Designing a minibinder for a Pyricularia ABM domain-containing protein

The target is an ABM domain-containing protein from Pyricularia, or possibly one domain of it.

Target sequence: MSTTKVKSQKCTFLVSCTLHHGKTDEYLAVMQRVIEYLSKEEPDFLHIEMMRAEDSPNKITYLEHWAKPVDAVLKTLSSHQQLGEYLKAIEPLLAEKRHVEFLQSFGGPWARTRDGNFSKM

Starting binder sequence: ETPESAFYFFRFFAEIINSKREFEIAKKLLREFFEEQMKQIEREVSDPEEREELIEELRELFEEVAEEIYEEYEKYLERRRQ

Predicted structure:
Amino acid sequence: MSTTKVKSQKCTFLVSCTLHHGKTDEYLAVMQRVIEYLSKEEPDFLHIEMMRAEDSPNKITYLEHWAKPVDAVLKTLSSHQQLGEYLKAIEPLLAEKRHVEFLQSFGGPWARTRDGNFSKM
Amino acid sequence: ETPESAFYFFRFFAEIINSKREFEIAKKLLREFFEEQMKQIEREVSDPEEREELIEELRELFEEVAEEIYEEYEKYLERRRQ
């Protein structure tokens, strides 16, 4: 992999949040609608996986990949008024502010999926 | 509806600020959103008094969200200092 490749236009979000006690199912229901919306409206929304901390049922982490650089993704998200409505519904479920990291996937030999089907787990 | 939805979205942006790059992106996008909304009001609202009222409401929202973005960046800078 080469960092000199100007056309490599992608980014990854890693988001962590802590929910109020008993709010995980409601949060996941809203996030399912967010995922369905983005999957329909945005072809560059490539992947998302949502996970829960093993010993903290109200701590959620999710990872999402986009085929756009960070500034383009944030601009795209800001153009979808429906996402604002989902964020409004999510805000009272959060016990703390989200933590977000913007990452760059190395790709290639550093991303490996057995038989190419991770979601069958 | 639209200004309220944008408000929650840019509050999300403020929450995620953890670098100078993110701060600059958030500022740029908020400014672009504000400018686009002003152009839309100028095109679609013919009554000058109503137009000025809508622009002022939009400006107040912009200023509120911008203040949150600056506050989150100041918190980031404080975490980087001794």
């Amino acid at each position: 992999m080469s960092t000199t490749k100007v056309k490599s236009q992608k980014c990854t979000f890693l988001v962590s949040c802590t929910l109020h006690h008993g709010k995980t199912d409601e949060y996941l229901a809203v996030m399912q609608r967010v995922i369905e919306y983005l999957s329909k409206e945005e072809p560059d929304f490539l992947h998302i996986e949502m996970m829960r901390a093993e010993d903290s049922p109200n701590k959620i982490t999710y990872l999402e990949h986009w085929a756009k650089p960070v500034d383009a993704v944030l601009k795209t998200l800001s153009s979808h008024q429906q996402l604002g409505e989902y964020l409004k519904a999510i805000e009272p479920l959060l016990a703390e502010k989200r933590h977000v990291e913007f990452l760059q996937s190395f790709g290639g030999p550093w991303a490996r999926t057995r038989d190419g089907n991770f979601s069958k787990m | 509806e639209t200004p309220e939805s944008a408000f929650y979205f840019f509050r999300f942006f403020a929450e995620i600020i953890n670098s100078k790059r993110e701060f600059e992106i958030a500022k740029k996008l908020l400014r672009e959103f504000f400018e686009e909304q002003m152009k839309q009001i100028e095109r679609e609202v013919s009554d000058p008094e109503e137009r000025e009222e809508l622009i002022e409401e939009l400006r107040e929202l912009f200023e509120e969200v911008a203040e949150e973005i600056y506050e989150e960046y100041e918190k980031y800078l404080e975490r980087r200092r001794q």

All structures and outcomes here are model predictions, not experimental findings.

The starting binder, the running best for now, has no reliably placed complex, so its contacts are unknown. Does L29W, in its second helix, improve or worsen predicted binding? It worsens it. Tryptophan is much bulkier than leucine, but this candidate has no reliable placement either, so a clash is only a guess.

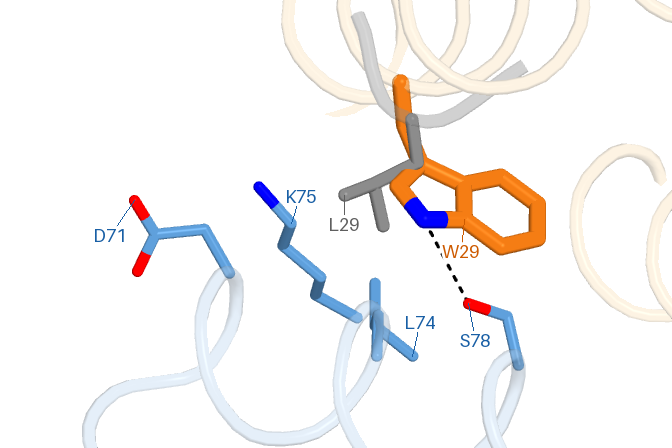
Binder L29W near target D71, L74, K75 and S78, with the old side chain gray, the new one orange and target residues blue. Each close-up shows one of several predicted models, with close polar atoms joined by dashes; some don't hold up in repeat predictions, and the text doesn't count them.

Does E15S, which removes a negative charge from the binder's first helix, retain, exceed or fall short of the running best's predicted binding? It retains it. The complex stays unresolved, and the mutation is not kept.

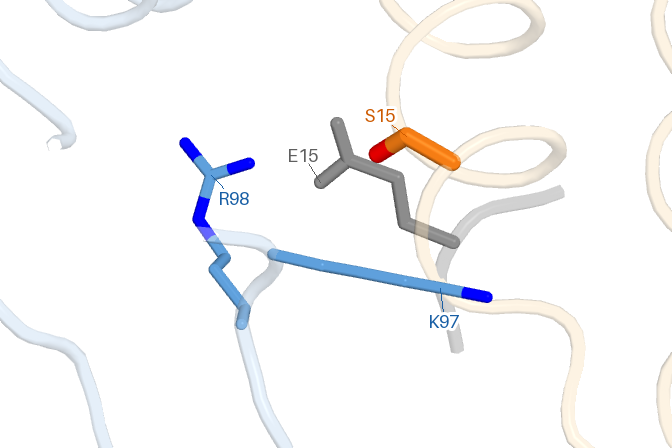
Binder E15S near target K97 and R98.

Does I25R/E72W, in the second and third helices, leave predicted binding intact? No, it impairs it. One mutation adds a charge and the other swaps a charge for a large ring, but no dependable structure shows which matters.

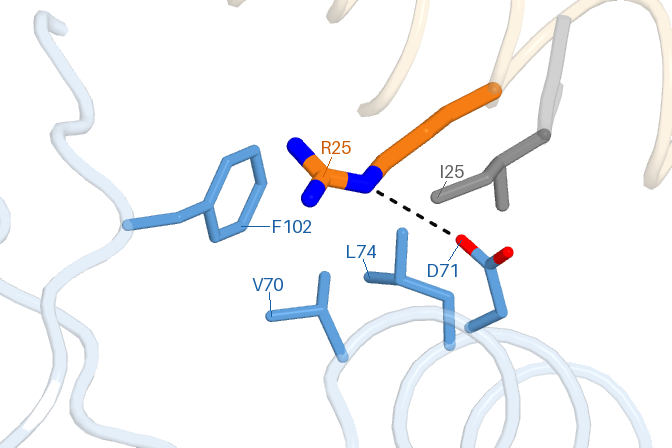
Binder I25R near target V70, D71, L74 and F102.

What is the verdict on E4Y, early in the first helix? Indifferent: predicted binding hardly changes. Trading an acid for an aromatic ring here does not settle the binder on the target.

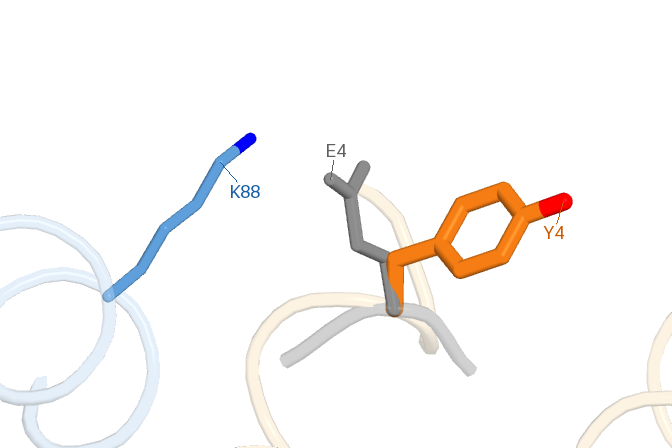
Binder E4Y near target K88.

Can you tell whether E22R/E32V, which replaces two acids in the second helix, helps or hurts? Neither; it is predicted to be neutral. The binder's placement remains uncertain, and the starting sequence stands.

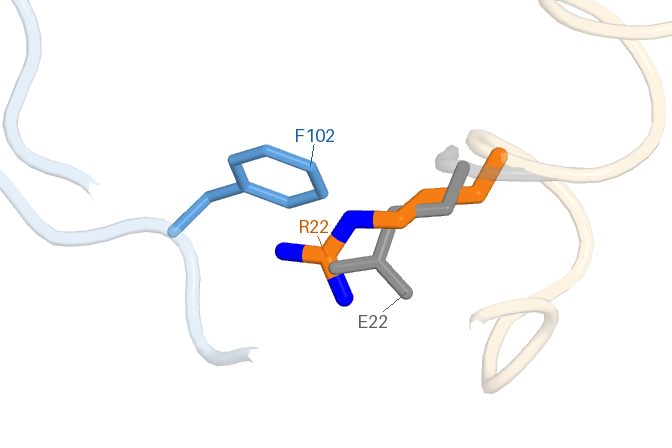
Binder E22R near target F102.

How does I25Y, in the same helix, compare with the running best? Its predicted binding falls short. No contacts can be trusted, though both losing candidates with a change at this position put in something longer and more polar than isoleucine.

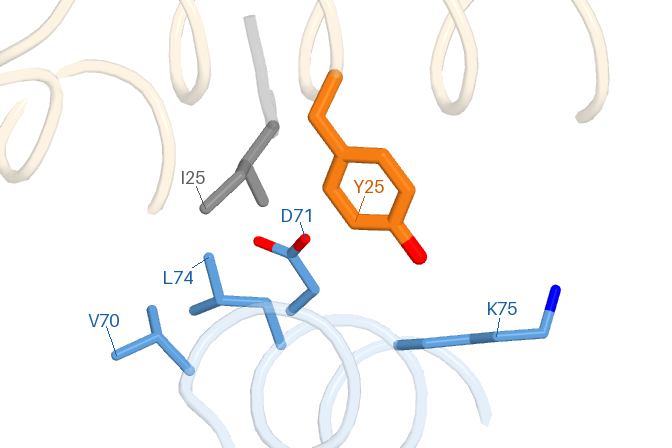
Binder I25Y near target V70, D71, L74 and K75.

Does predicted binding survive Y8G/E15R, both in the first helix? It suffers. Glycine tends to loosen helices and arginine reverses a charge, but with the complex still unresolved neither can be singled out.

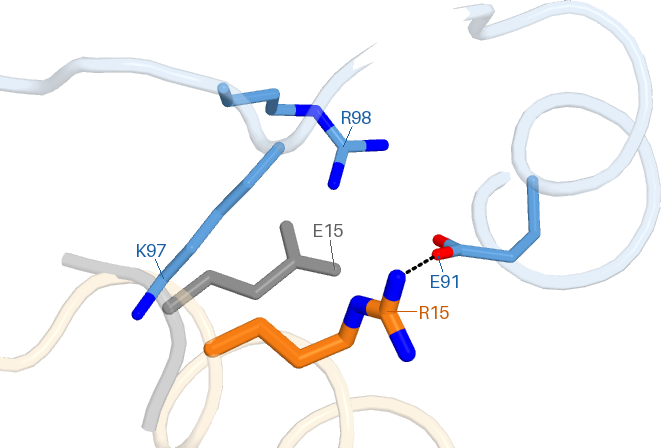
Binder E15R near target E91, K97 and R98.

What should we expect of F13L, a smaller hydrophobic residue in the binder's first helix? Stronger predicted binding, and it becomes the running best. The binder now has a well-defined placement, with its L13 resting against target L74. Leucine probably lets the helix seat where the rigid ring did not.

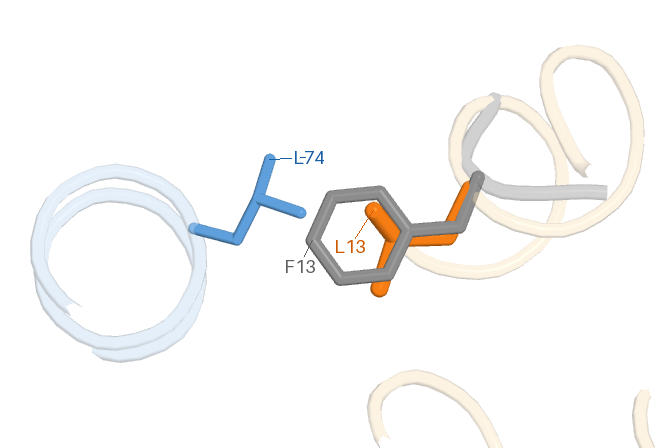
Binder F13L beside target L74.

In this complex, binder E15 lies against target K97 and R98, forming a salt bridge and a backbone hydrogen bond with R98. In the second helix, L29 meets target L74 and K75, E32 pairs with target K75, and F33 grazes target Q81. Does E15M/L29F/E32A/F33L improve or worsen predicted binding? It looks neutral and is not kept. The binder shifts: M15 reaches target V100, F29 holds L74, L33 meets S78, and A32 has no stable partner. New hydrophobic packing may offset the lost salt bridges.

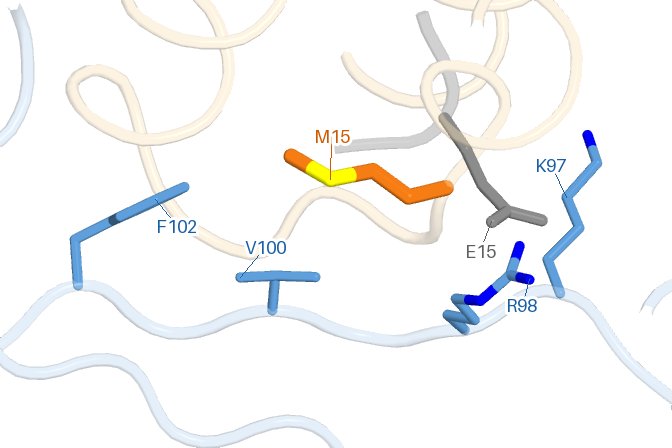
Binder E15M among target K97, R98, V100 and F102.

Binder E32 still forms its salt bridge with target K75. Does E32I alone match, exceed or trail the running best? Its predicted binding trails far behind, and the complex is no longer reliably placed. Losing the charge may contribute, but the candidate containing E32A held up, so isoleucine's branched, greasy side chain may also suit this spot poorly.

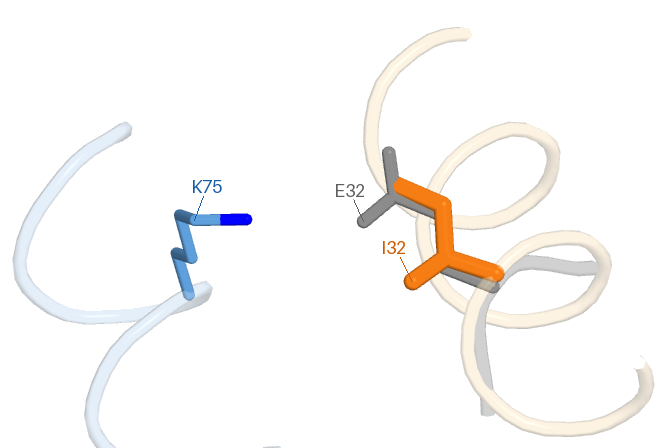
Binder E32I, overlaid on the earlier design's pose, near target K75.

The backbone of binder E1 hydrogen-bonds to target E85, E4 brushes target K88, F10 leans on target S78, and E32 pairs with target K75. Does E1R/E4I/F10Q/E32H leave predicted binding intact? No, it impairs it severely, and the placement dissolves. An aromatic contact and three negative charges go at once, so no single mutation takes the blame.

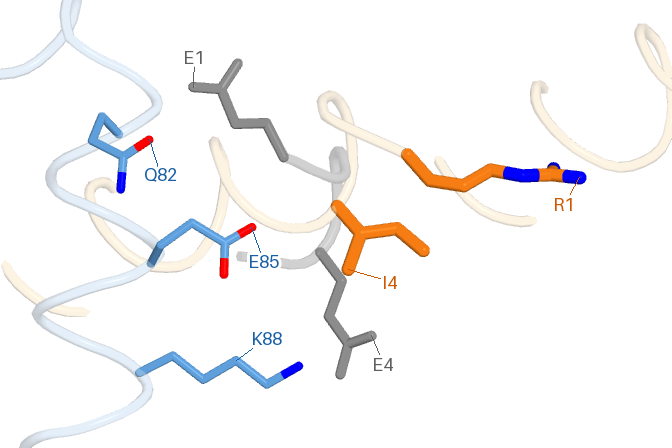
Binder E1R and E4I, overlaid on the earlier design's pose, near target Q82, E85 and K88.

Binder F9, in the first helix, nestles among target L74, L77, S78 and L87. What is the verdict on F9H? Strongly unfavorable: predicted binding is far weaker, with no dependable complex. Histidine keeps a ring, but its polar nitrogens are probably costly to bury among leucines.

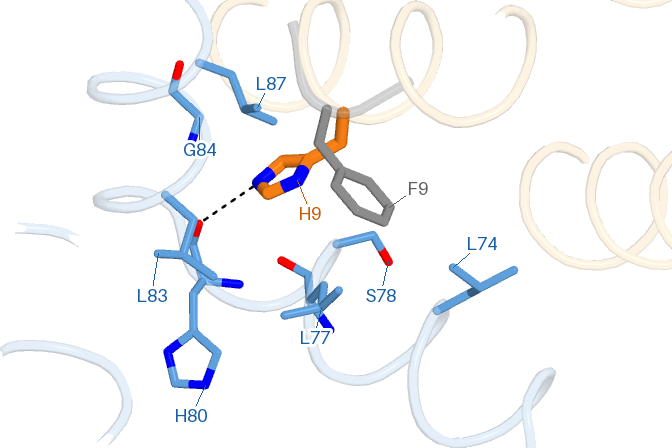
Binder F9H among target L74, L77, S78, H80, L83, G84 and L87.

Can you tell whether F9I, replacing that same phenylalanine in its leucine-rich site, helps or hurts? It improves predicted binding and joins F13L in the running best. I9 contacts target S78, Q81, L83, G84 and L87, while binder F12, I16 and N18 gain target L77, L74 and F102, respectively. A compact, nonpolar side chain seems to let the whole helix settle. Binder Y8 loses target G84, and the salt bridge from E32 to target K75 disappears, so that pair is evidently dispensable here.

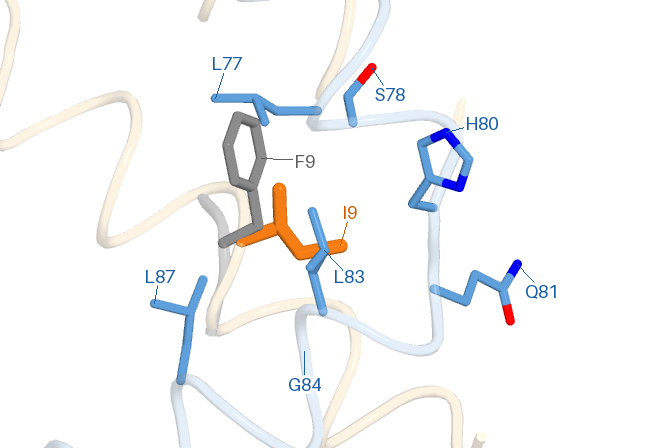
Binder F9I among target L77, S78, H80, Q81, L83, G84 and L87.

In the first helix, R11 has no lasting target contact, while I16 touches target L74, V100 and F102. Does R11K/I16F retain, exceed or fall short of the running best's predicted binding? It falls short. Yet K11 gains a salt bridge with target E91, and F16 adds the target's F13 to its partners. Binder E1 and S5 lose contacts with target E85, which may offset those gains, but the contacts do not clearly explain the result.

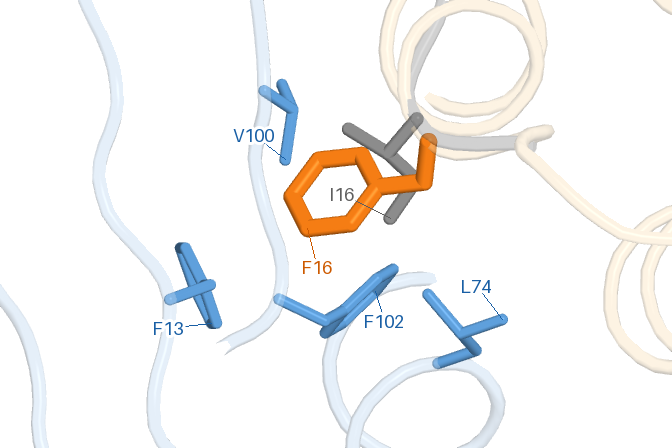
Binder I16F among target F13, L74, V100 and F102.

Binder E15 forms a salt bridge with target R98 but also sits near the like-charged target E91. Does E15D leave predicted binding intact? No, it weakens it, although D15 keeps the salt bridge and no longer crowds E91. The contacts offer no explanation; aspartate's shorter reach or poorer fit in a helix might.

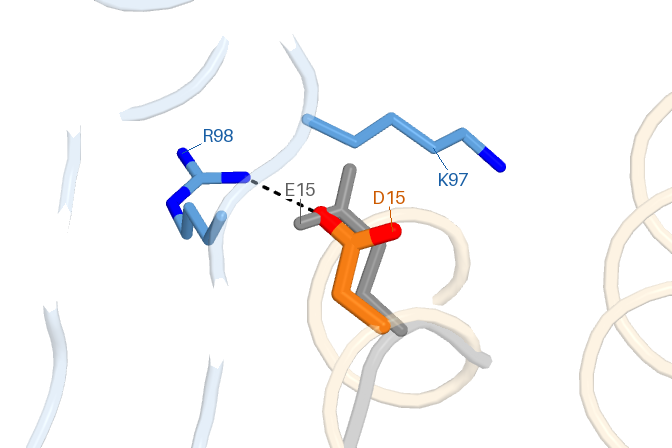
Binder E15D near target K97 and R98.

Binder S5 hydrogen-bonds to target E85, A6 sits against target Q81, L29 touches target L74 and K75, and E72 pairs with target K97. What is the verdict on S5K/A6G/L29V/E72K, spread over all three helices? Much weaker predicted binding, without a trustworthy placement. Lysine may crowd position 5 or repel target K97 from position 72, and glycine and valine shrink contacting side chains, but these effects cannot be separated.

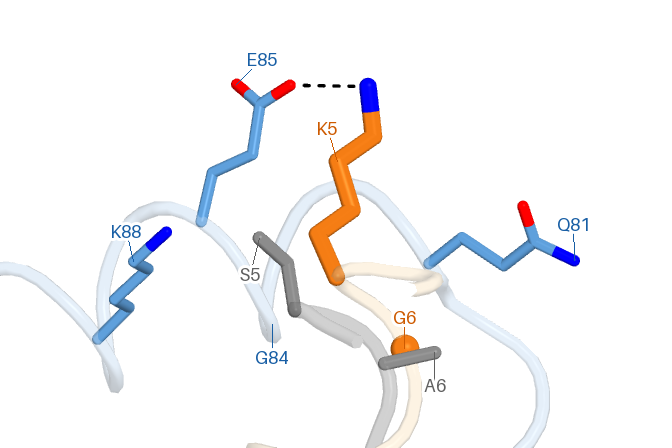
Binder S5K and A6G near target Q81, G84, E85 and K88.

Binder F12 contacts target L77, L87 and R98, and E22 lies against target V70, L74 and F102. Does F12Y/E22I improve or worsen predicted binding? It improves it, and both mutations enter the running best. Y12 keeps target L87 and R98, I22 keeps target L74 and F102, and binder E15 gains a hydrogen bond to the backbone of target R98. Removing an acid from a hydrophobic patch is a plausible reason, though neither mutation is tested alone.

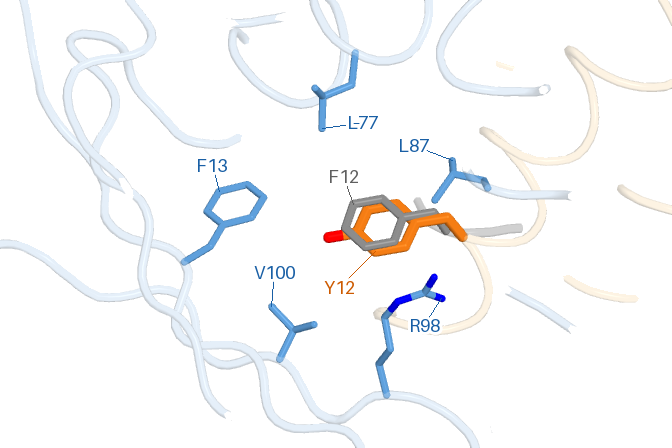
Binder F12Y among target F13, L77, L87, R98 and V100.

Binder T2, near the chain's start, skims target Q81. Binder I16 now touches target V100 and F102, I25 meets target D71 and L74, and the binder's E74, in the third helix, has no steady partner. How does T2I/I16F/I25V/E74Q compare with the running best? It exceeds it in predicted binding, and all four mutations are kept. F16 spans target F13, L74, V100 and F102, V25 keeps target L74, and I2 and Q74 make no lasting contact. Binder Y12 gains a hydrogen bond to target Y62, and L13 reaches target L77. The ring may fill this hydrophobic site well, but I16F also appears in a losing candidate, so the credit belongs to the combination.

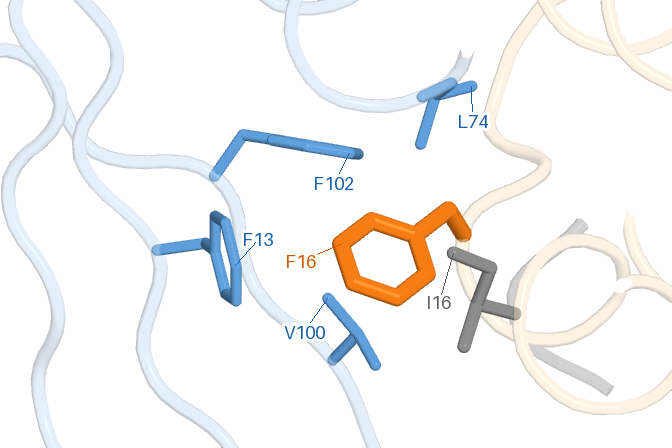
Binder I16F among target F13, L74, V100 and F102.

The overall best design carries T2I/F9I/F12Y/F13L/I16F/E22I/I25V/E74Q. It is predicted to bind far better than the start, with a confidently modelled interface.

Final binder sequence: EIPESAFYIFRYLAEFINSKRIFEVAKKLLREFFEEQMKQIEREVSDPEEREELIEELRELFEEVAEEIYEEYQKYLERRRQ

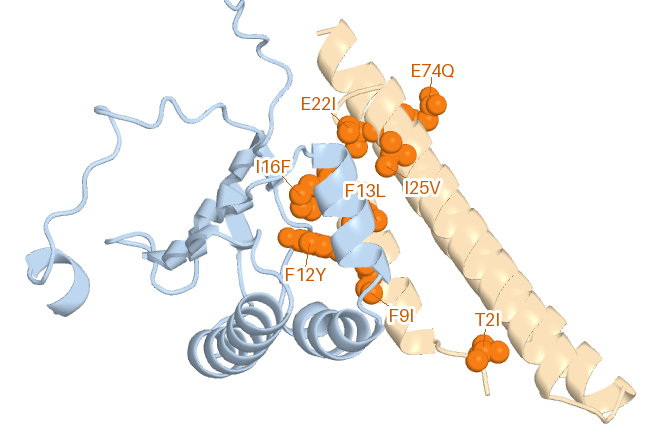
The whole final complex, with the target pale blue, the binder pale orange and side chains that differ from the start as orange spheres.

The predictions favor a hydrophobic face on the binder's first helix, laid against target L74, L77, L83, L87, V100 and F102. The clearest evidence is for aliphatic residues in place of phenylalanine: isoleucine at binder position 9 and leucine at 13. Tyrosine at 12, hydrogen-bonded to target Y62, and phenylalanine at 16 are supported only in combination. From the second helix, modest nonpolar residues at 22, 25 and 29 cover target V70 and L74.

Around this core, the best model places binder Y8 against target L87, K88 and E91, and has three polar links: binder S5 to target E85, E15 to target R98, and R21 to target D71. The predictions disfavor histidine at binder position 9, aspartate at 15, tyrosine at 25, tryptophan at 29 and isoleucine at 32, each in the background where it is tried. They favor a snug hydrophobic fit more consistently than they favor an extra salt bridge.